# Supplementary Note: Substitutions in a nanobody against a DUF2442 domain-containing protein from Massilia

## Starting design

The target is a DUF2442 domain-containing protein from Massilia, shown here as a sequence that may be only one domain of it. The binder is a nanobody of 124 residues. Residues are numbered sequentially along each chain as shown, not by an antibody scheme.

Target sequence: MDGIYFSCADVTSLSPHGFWLQCGEEELYLPFVEFPVFEHATIAQICRVRCVSTGRVYWPELDVDLTLEAIRNPMAYPRDSMNYDC

Starting binder sequence: QVKLEESGGGSVQTGGSLRLTCAASGRTSGILAMGWFRQAPGKEREFVSGIRAVSGTTGYADSVKGRFTISRDNAKNTVDLQMNSLKPEDTAIYYCAALVWVTRSGRRTLENYWGQGTQVTVSS

Predicted starting complex, target first:
């Protein structure tokens, strides 16, 4: 852990099927069927998310570390660099 | 580790067809998505097609829509790319790719794995 976190991501809503993550002007959906690491997590665990670098988010209580690109476009890997408005 | 092996490449005439297969082995239970990229000489590697492991949702680059079809065999951890109506512009090395859940330094994350590539050559 490099000790520096950027507060640029928030969980904005949850449902039994998944949750929404806001990063800048973009809202990304994480369905539990595609991201089962979250399926049995508590609301607090899901909501405790941090930016750890440009385009990367981390859930410390779940030890899950994801790029925004993997959430946005899992089928297009890798892609051209995209700047996120975080 | 996930290991990806491509097969089915070769040479065909314009208008011909080829079928590529990618076989995944190793820790395949964590595969979120698989797909194909290609790289022609002097060009950047580009997305061709992909398929999500759970939902089966497919995606295609505009340049191959209507000509290429991706499919997955759920039991065999294989992904096929049927390439029809091939053009000289489709000549490239085709790479299988997988997006896989892994653990790095105690954290669960998604990483890309790549095959070694298979050559596709389409002659005039």
């Amino acid at each position: 852990m490099d000790g520096i976190y950027f507060s640029c991501a928030d969980v904005t809503s949850l449902s039994p099927h998944g949750f929404w993550l806001q990063c800048g002007e973009e809202e990304l959906y994480l369905p539990f069927v595609e991201f089962p690491v979250f399926e049995h997590a508590t609301i607090a665990q899901i909501c405790r998310v941090r930016c750890v670098s440009t385009g990367r988010v981390y859930w410390p209580e779940l030890d899950v570390d994801l790029t925004l690109e993997a959430i946005r476009n899992p089928m297009a890997y890798p892609r051209d660099s995209m700047n996120y408005d975080c | 580790q996930v290991k990806l092996e491509e097969s089915g490449g070769g040479s065909v005439q314009t208008g011909g067809s080829l079928r590529l297969t990618c076989a995944a082995s190793g820790r395949t239970s964590g595969i979120l998505a698989m797909g194909w990229f290609r790289q022609a000489p002097g060009k950047e590697r580009e997305f061709v097609s992909g398929i999500r492991a759970v939902s089966g949702t497919t995606g295609y680059a505009d340049s191959v829509k209507g000509r290429f079809t991706i499919s997955r065999d759920n039991a065999k951890n294989t992904v096929d790319l049927q390439m029809n109506s091939l053009k000289p512009e489709d000549t490239a090395i085709y790479y299988c790719a997988a997006l896989v859940w892994v653990t790095r330094s105690g954290r669960r994350t998604l990483e890309n794995y790549w095959g070694q590539g298979t050559q596709v050559t389409v002659s005039s």

All structures and outcomes below are computed, not measured: each effect is a structure prediction model's own scoring of the interface, and no experiment has confirmed any of them.

In the model, the starting nanobody touched three parts of the target: a loop around V33, E34 and F35, a strand running through D63, V64, D65 and L66, and a region formed by P74, M75, A76 and Y77. CDR3 did most of the work. Its W101 lay against target F35, V37, V64 and L66, and its L110 against L66 and A70. Binder R107 formed a salt bridge with D65, while R108 paired backbone to backbone with D63 and D65. The side chain of T109 hydrogen-bonded to the backbone of D65. In CDR2, binder R52 formed a salt bridge with E34, and S55 hydrogen-bonded to the same residue. Framework residues F37, F47 and W114 covered M75, A76 and Y77.

Each trial below was built on the working design, meaning the best-ranked design up to that point, and was compared with it.

## 1. Trial 1: L99Q

L99Q replaced a CDR3 leucine with glutamine. The substitution was predicted to be harmless, ranking about level with the working design, which stayed unchanged. L99 had rested against target P74. In its place, the Q99 side chain hydrogen-bonded to the backbone of A70 and lay against N73, while binder F47 lost its contact with A76. The new polar contacts may have offset the lost hydrophobic one.

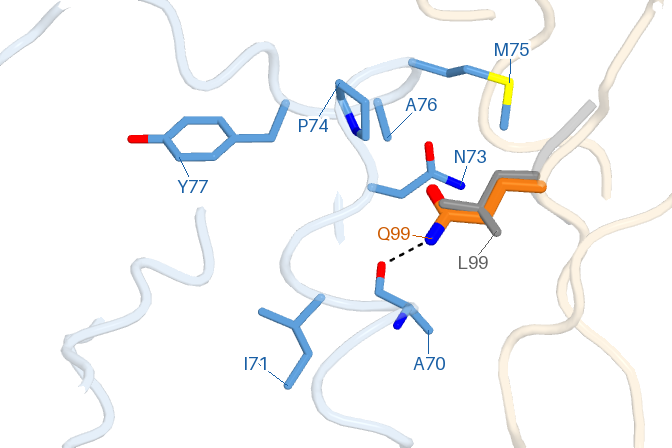
Close-up of L99Q near target residues P74, N73 and A70, with the old side chain in gray, the new one in orange and the target's residues in blue. Only one of the repeated predictions is pictured each time, with dashes for its possible hydrogen bonds; the discussion ignores those that don't recur across predictions.

## 2. Trial 2: L99I

L99I exchanged the same CDR3 leucine for isoleucine. This variant ranked worse, and the working design was kept. L99 had sat against target P74; the model gave no reliable placement for I99, so no new contacts can be described. Loss of hydrophobic character cannot be the reason, since isoleucine is also hydrophobic and the polar glutamine was tolerated here. The different shape of the side chain may matter, but the contacts do not settle it.

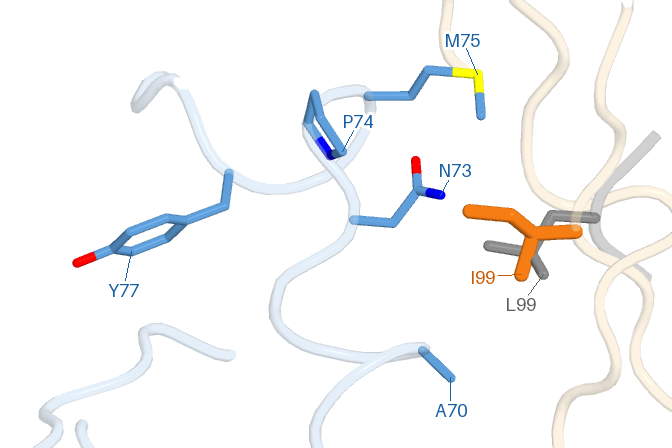
Close-up of L99I with target residues P74, M75 and Y77 among those drawn.

## 3. Trial 3: R108E/L110I

R108E/L110I changed two CDR3 positions, reversing a charge at one and reshaping a hydrophobic side chain at the other. The pair was predicted to be very harmful and was not carried forward. R108 had lain against V37 and V64, with its side chain hydrogen-bonded to the backbone of L62 and its backbone paired with D63 and D65. L110 had packed against L66 and A70. Neither new residue was placed with confidence. A negative charge beside two aspartates probably contributed, though the share of each substitution is unknown.

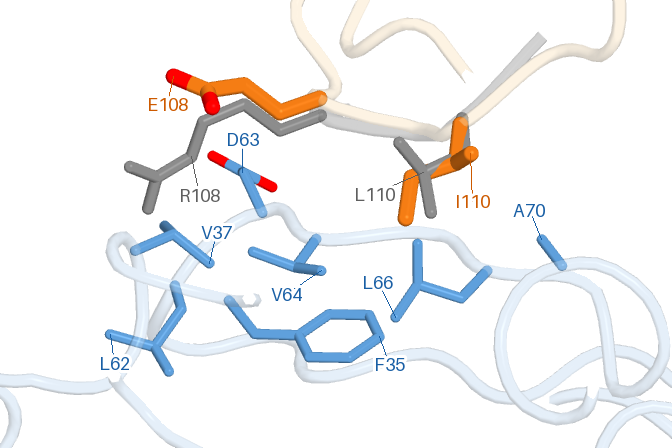
Close-up of R108E/L110I with target residues D63, V64, L66 and A70 among those drawn.

## 4. Trial 4: L110N

L110N put an asparagine in place of the CDR3 leucine that faces target L66 and A70. On its own, this substitution made the modelled interaction much weaker, and the working design stood. The model could not settle on a position for N110. The likely reason is polarity: asparagine is a poor match for the hydrophobic surface that L110 had covered.

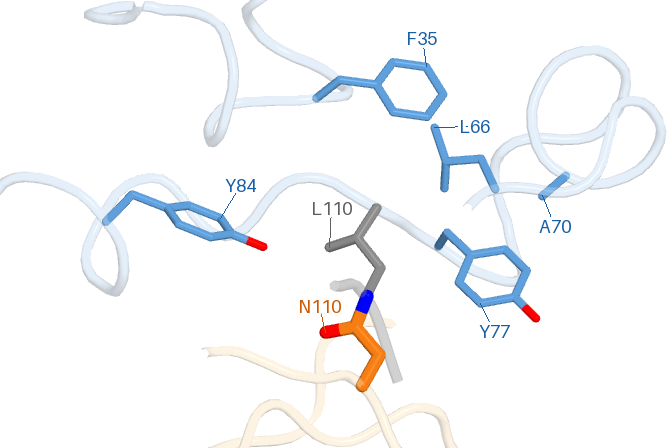
Close-up of L110N with target residues L66, A70 and F35 among those drawn.

## 5. Trial 5: V54G/T58I/G59D

V54G/T58I/G59D altered three CDR2 residues at the edge of the interface. The combination ranked worse and was set aside. Before the change, V54 made only slight contact with target V33 and E34, and T58 and G59 just reached M75. None of the three replacements had a dependable modelled position. V54G removed a hydrophobic side chain close to V33, which may have cost something, but the trial cannot separate the three effects.

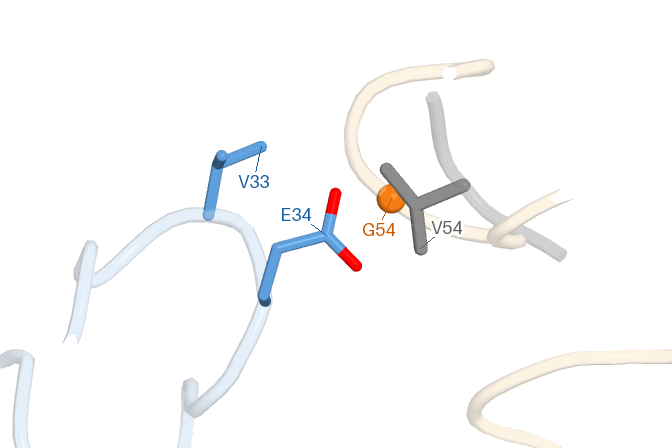
Close-up of V54G, with target residues V33 and E34.

## 6. Trial 6: V54N/T57K

V54N/T57K again changed CDR2, placing asparagine at 54 and lysine at 57. The modelled interaction got weaker, so neither substitution was kept. V54 had touched V33 and E34 lightly, and T57 had done the same with M75. The new side chains were not confidently located. As in the previous trial, the hydrophobic valine at 54 was lost, which may be a shared cause, but T57K could equally be responsible.

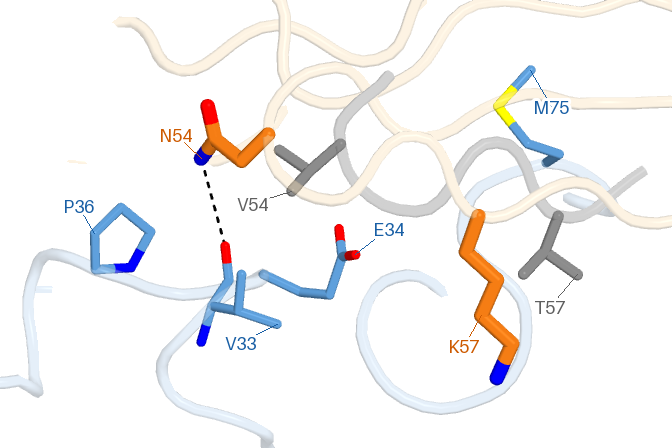
Close-up of V54N/T57K with target residues V33, E34, P36 and M75.

## 7. Trial 7: A33G/R108F

A33G/R108F removed the small side chain of A33 in CDR1 and placed a phenylalanine at 108 in CDR3. Together they were predicted to be very harmful, and the working design did not change. A33 had only grazed target P74, whereas R108 was engaged with V37, L62, V64 and the two aspartates D63 and D65. The model offered no trustworthy position for either replacement. A bulky, nonpolar ring probably suits the surroundings of two acidic residues poorly, although A33G was never tested apart from it.

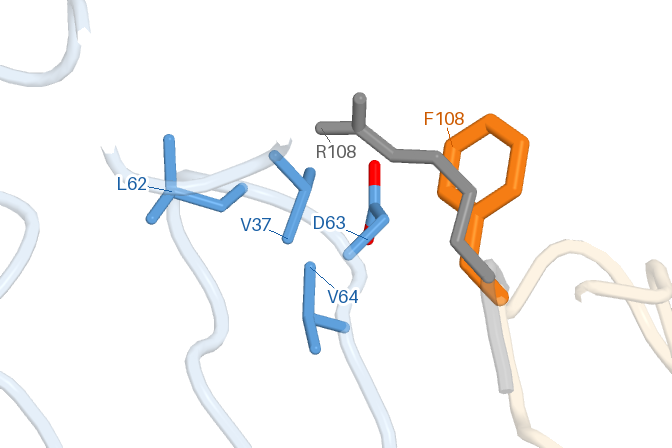
Close-up of R108F with target residues V37, L62, D63 and V64.

## 8. Trial 8: G50A

G50A added a single methyl group to a CDR2 glycine. This small substitution ranked worse and was not retained. G50 had made only marginal contact with target M75, and A50 was not placed reliably. Since the change adds little besides size, crowding near M75 is a reasonable guess.

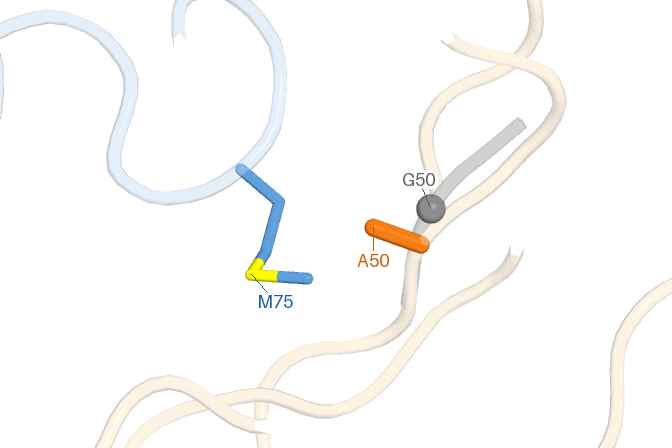
Close-up of G50A beside target residue M75.

## 9. Trial 9: R107I

R107I replaced a charged CDR3 arginine with isoleucine. The substitution was predicted to be helpful, and the variant became the working design, so I107 was carried forward. R107 had contacted target Y58 and D65 and formed a salt bridge with D65. I107 kept only a packing contact with D65. On paper this looks like a loss, and the contacts do not explain why the variant ranked better.

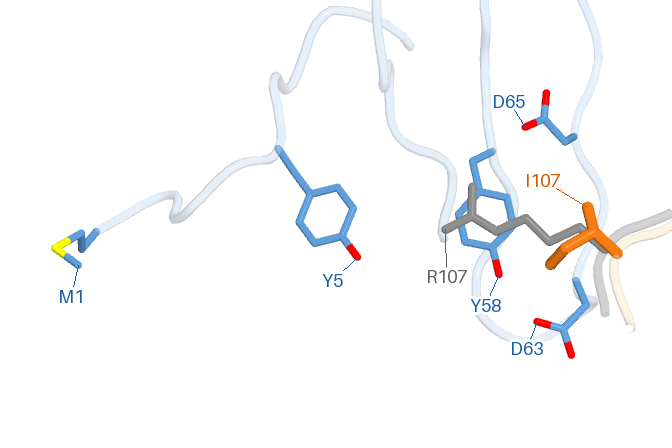
Close-up of R107I with target residues Y58, D63 and D65 among those drawn.

## 10. Trial 10: G50L/R52V

G50L/R52V changed two CDR2 positions, giving the glycine a large side chain and replacing the arginine with valine. The pair made the modelled interaction much weaker, and the working design was kept. G50 had barely met M75, while R52 lay against E34, P74 and M75. No confident placement was available for L50 or V52. The loss of positive charge near E34 and the added bulk at 50 are both plausible causes, and the trial does not divide them.

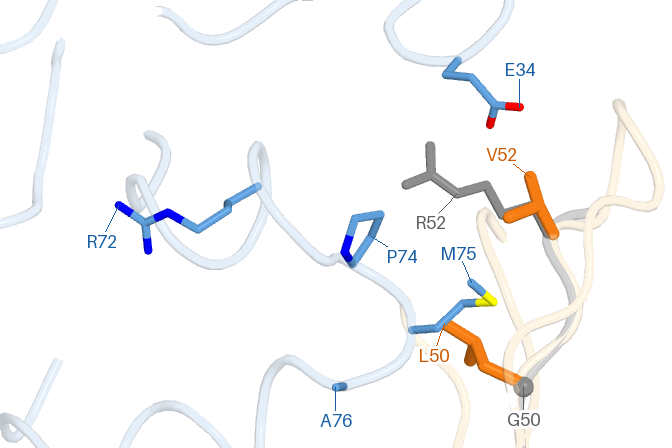
Close-up of R52V and G50L laid onto the earlier design's pose, with target residues E34, P74 and M75 among those drawn.

## 11. Trial 11: G50A/T58K

G50A/T58K combined the alanine already tried at 50 with a lysine at 58, also in CDR2. The variant ranked worse and was not carried forward. Both positions touched M75 only lightly before the change and still did so afterwards. Elsewhere, binder W101 gained a contact with V64. The visible contacts therefore give no reason for the decline, though it agrees with the earlier result for G50A alone.

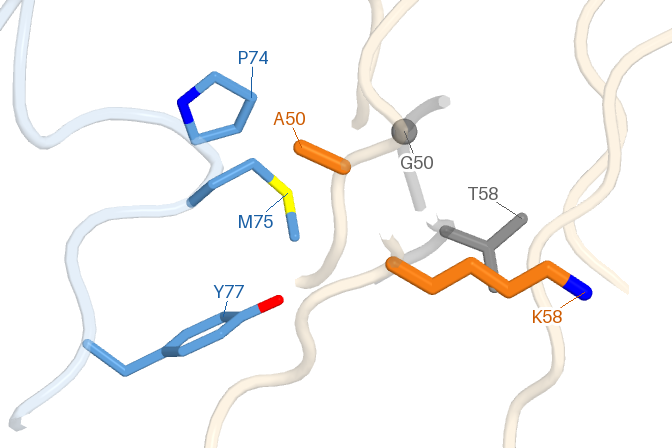
Close-up of G50A/T58K with target residues P74, M75 and Y77.

## 12. Trial 12: T109V

T109V swapped a CDR3 threonine for valine, a side chain of similar size. It was predicted to be very harmful, and T109 remained in the working design. The threonine side chain had hydrogen-bonded to the backbone of D65 as well as packing against that residue. V109 kept the packing but lost the hydrogen bond. I107 also lost its contact with D65, while W101 gained one with V64. With size almost unchanged, the missing hydroxyl group is the likeliest cause.

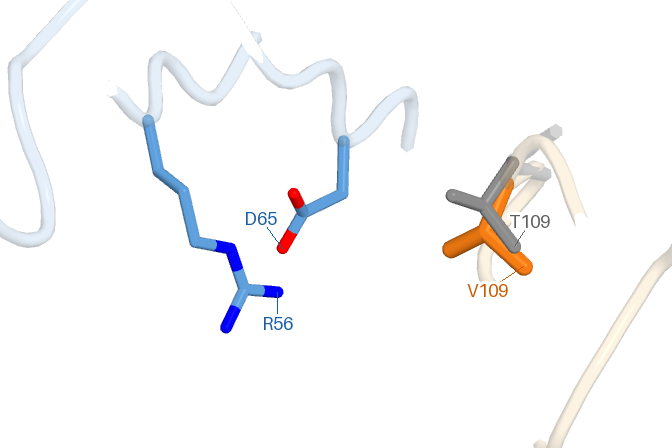
Close-up of T109V with target residues R56 and D65.

## 13. Trial 13: R108T

R108T shortened the CDR3 arginine at 108 to a small polar threonine. The substitution was predicted to be harmless, and R108 stayed in the working design. The side chain's hydrogen bond to the backbone of L62 was lost, as was its packing against V37 and V64, and I107 no longer touched D65. The backbone pairing with D63 and D65 survived, which may be why the result held level.

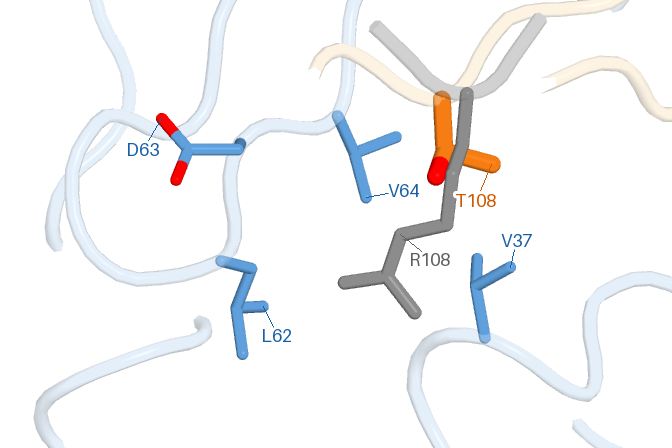
Close-up of R108T with target residues V37, L62, D63 and V64.

## 14. Trial 14: A33V/I107R/R108T

A33V/I107R/R108T enlarged a CDR1 side chain, restored arginine at 107 and again placed threonine at 108. The trio ranked about the same as the working design, which was left unchanged. V33 lay against P74 and M75, where A33 had met only M75. R107 gained salt bridges with D63 and D65, a hydrogen bond to Y58, and a hydrogen bond from its own backbone to D63. T108 kept its backbone pairing with D63 and D65 and still touched V37. Why so many added contacts brought no predicted gain is not clear from the model.

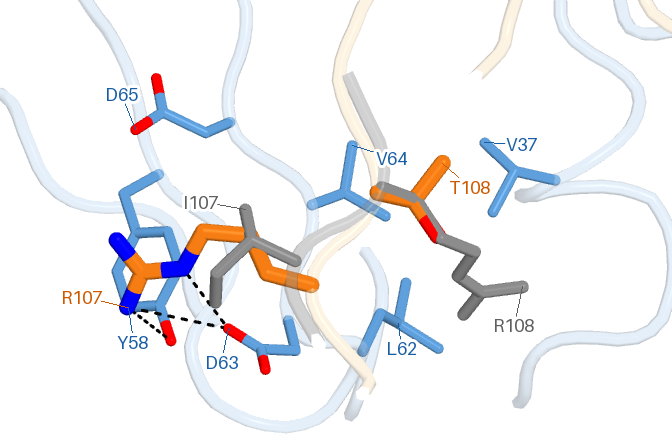
Close-up of R108T and I107R with target residues Y58, D63 and D65 among those drawn.

## 15. Trial 15: S55T/I107R/R108T

S55T/I107R/R108T paired the same two CDR3 substitutions with a threonine at 55 in CDR2. The modelled interaction got much stronger, and all three substitutions entered the working design. S55 had hydrogen-bonded to E34; T55 packed against it instead, and neighboring V54 now met V33 and E34. R107 again formed salt bridges with D63 and D65 and a hydrogen bond to Y58, while T108 kept its backbone pairing. The charge match between R107 and the two aspartates may have helped. The previous trial had that match too, however, and differed both in lacking S55T and in carrying A33V, so the gain cannot be assigned to one substitution.

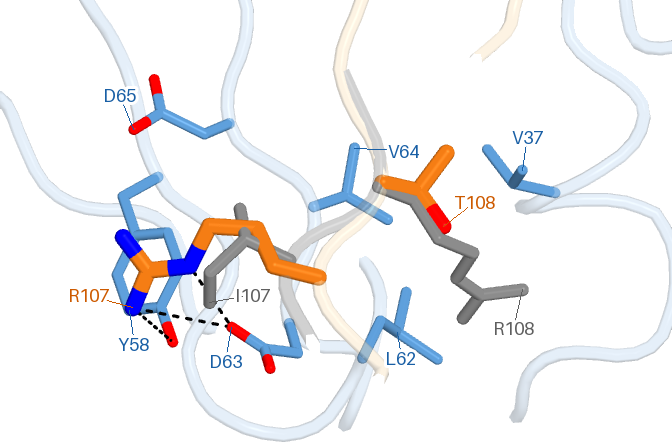
Close-up of R108T and I107R with target residues V37, Y58, D63 and D65 among those drawn.

## 16. Trial 16: G50A

G50A was tried once more, now on the updated working design. It ranked worse again, and G50 was retained. This time A50 was placed against M75, and T55 gained a hydrogen bond to E34. In exchange, V54 lost its contact with E34 and L99 its contact with Y77. A slight crowding that disturbs nearby contacts would fit this result.

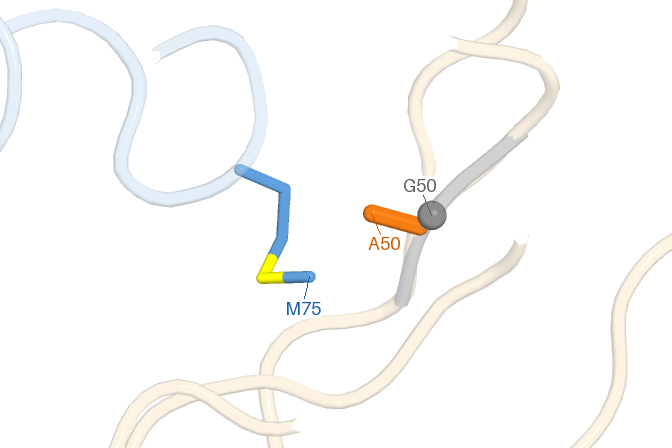
Close-up of G50A beside target residue M75.

## 17. Trial 17: A33V/N112P

A33V/N112P enlarged the CDR1 side chain at 33 and put a proline at 112, near the end of CDR3. The pair was predicted to be helpful, and both substitutions joined the working design. V33 met P74 and M75, as A33 had. N112 had touched Y77, while P112 lay against P78. R107 gained a backbone hydrogen bond to D63, but L32 lost P74 and V54 lost E34. More hydrophobic surface facing P74, M75 and P78 may account for the gain, though the two contributions were not separated.

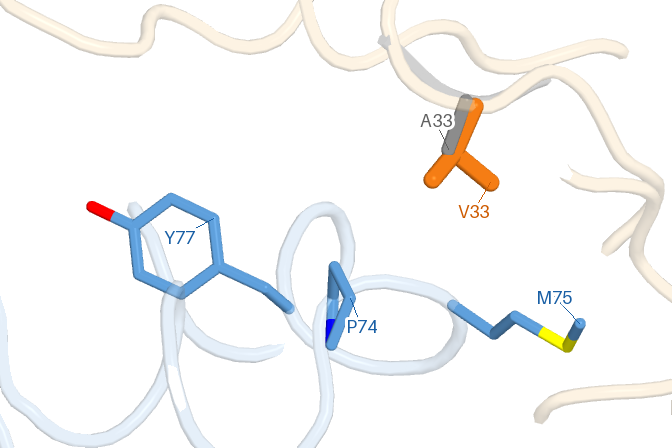
Close-up of A33V with target residues P74, M75 and Y77.

## 18. Trial 18: R52Y

R52Y replaced the CDR2 arginine with tyrosine. The variant ranked worse, so R52 was kept. Both side chains lay against E34, P74 and M75, but only arginine formed a salt bridge with E34. The uncharged tyrosine could not replace that interaction, which is the probable reason for the weaker prediction.

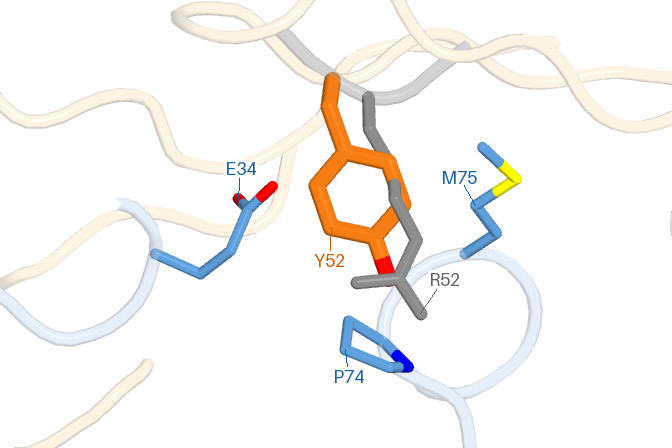
Close-up of R52Y with target residues E34, P74 and M75.

## Final design

The best-ranked design was the one from trial 17. It differs from the start by A33V, S55T, R108T and N112P, and has arginine at 107, as the start did. It ranked far better than the starting design, and its interface was modelled with confidence.

Final binder sequence: QVKLEESGGGSVQTGGSLRLTCAASGRTSGILVMGWFRQAPGKEREFVSGIRAVTGTTGYADSVKGRFTISRDNAKNTVDLQMNSLKPEDTAIYYCAALVWVTRSGRTTLEPYWGQGTQVTVSS

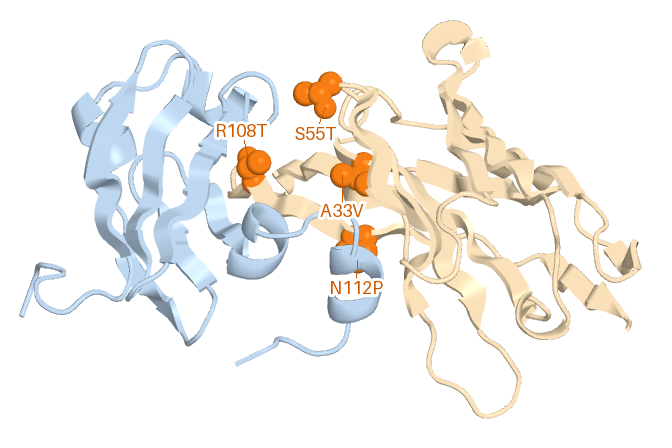
The whole final complex, with the target in pale blue, the binder in pale orange and the side chains that differ from the start as orange spheres.

## What this target wants from a binder

The predictions favor a CDR3 that runs along the D63 to L66 strand. At 109, they favor a threonine that can hydrogen-bond to the backbone of D65, since valine alone was very harmful. At 110, they favor a hydrophobic leucine against L66, and asparagine should be avoided. Position 108 tolerated threonine, which kept the backbone pairing with D63 and D65; glutamate and phenylalanine appeared only in very harmful pairs, so caution there is sensible but not proven. Position 107 depends on context: isoleucine helped in one background, while arginine, facing D63 and D65, belongs to the best design. W101 was never varied, but its broad contact with F35, P36, V37 and L66 suggests keeping a large aromatic side chain.

In CDR2, the predictions favor arginine at 52, whose positive charge answers E34, and glycine at 50, where even alanine ranked worse each time. Keeping valine at 54 also looks prudent, although its replacements were tested only alongside others. Threonine at 55 came in with a large gain that it shares with other changes.

Around P74, M75 and P78, hydrophobic side chains seem to suit the surface. Valine at 33 and proline at 112 improved the ranking together, but neither was tested alone. Leucine at 99 remains a sound choice: glutamine was tolerated there, but isoleucine was not. Overall, the predictions favor positive charge opposite E34, hydrophobic contact at L66 and around P74, and no added bulk at position 50.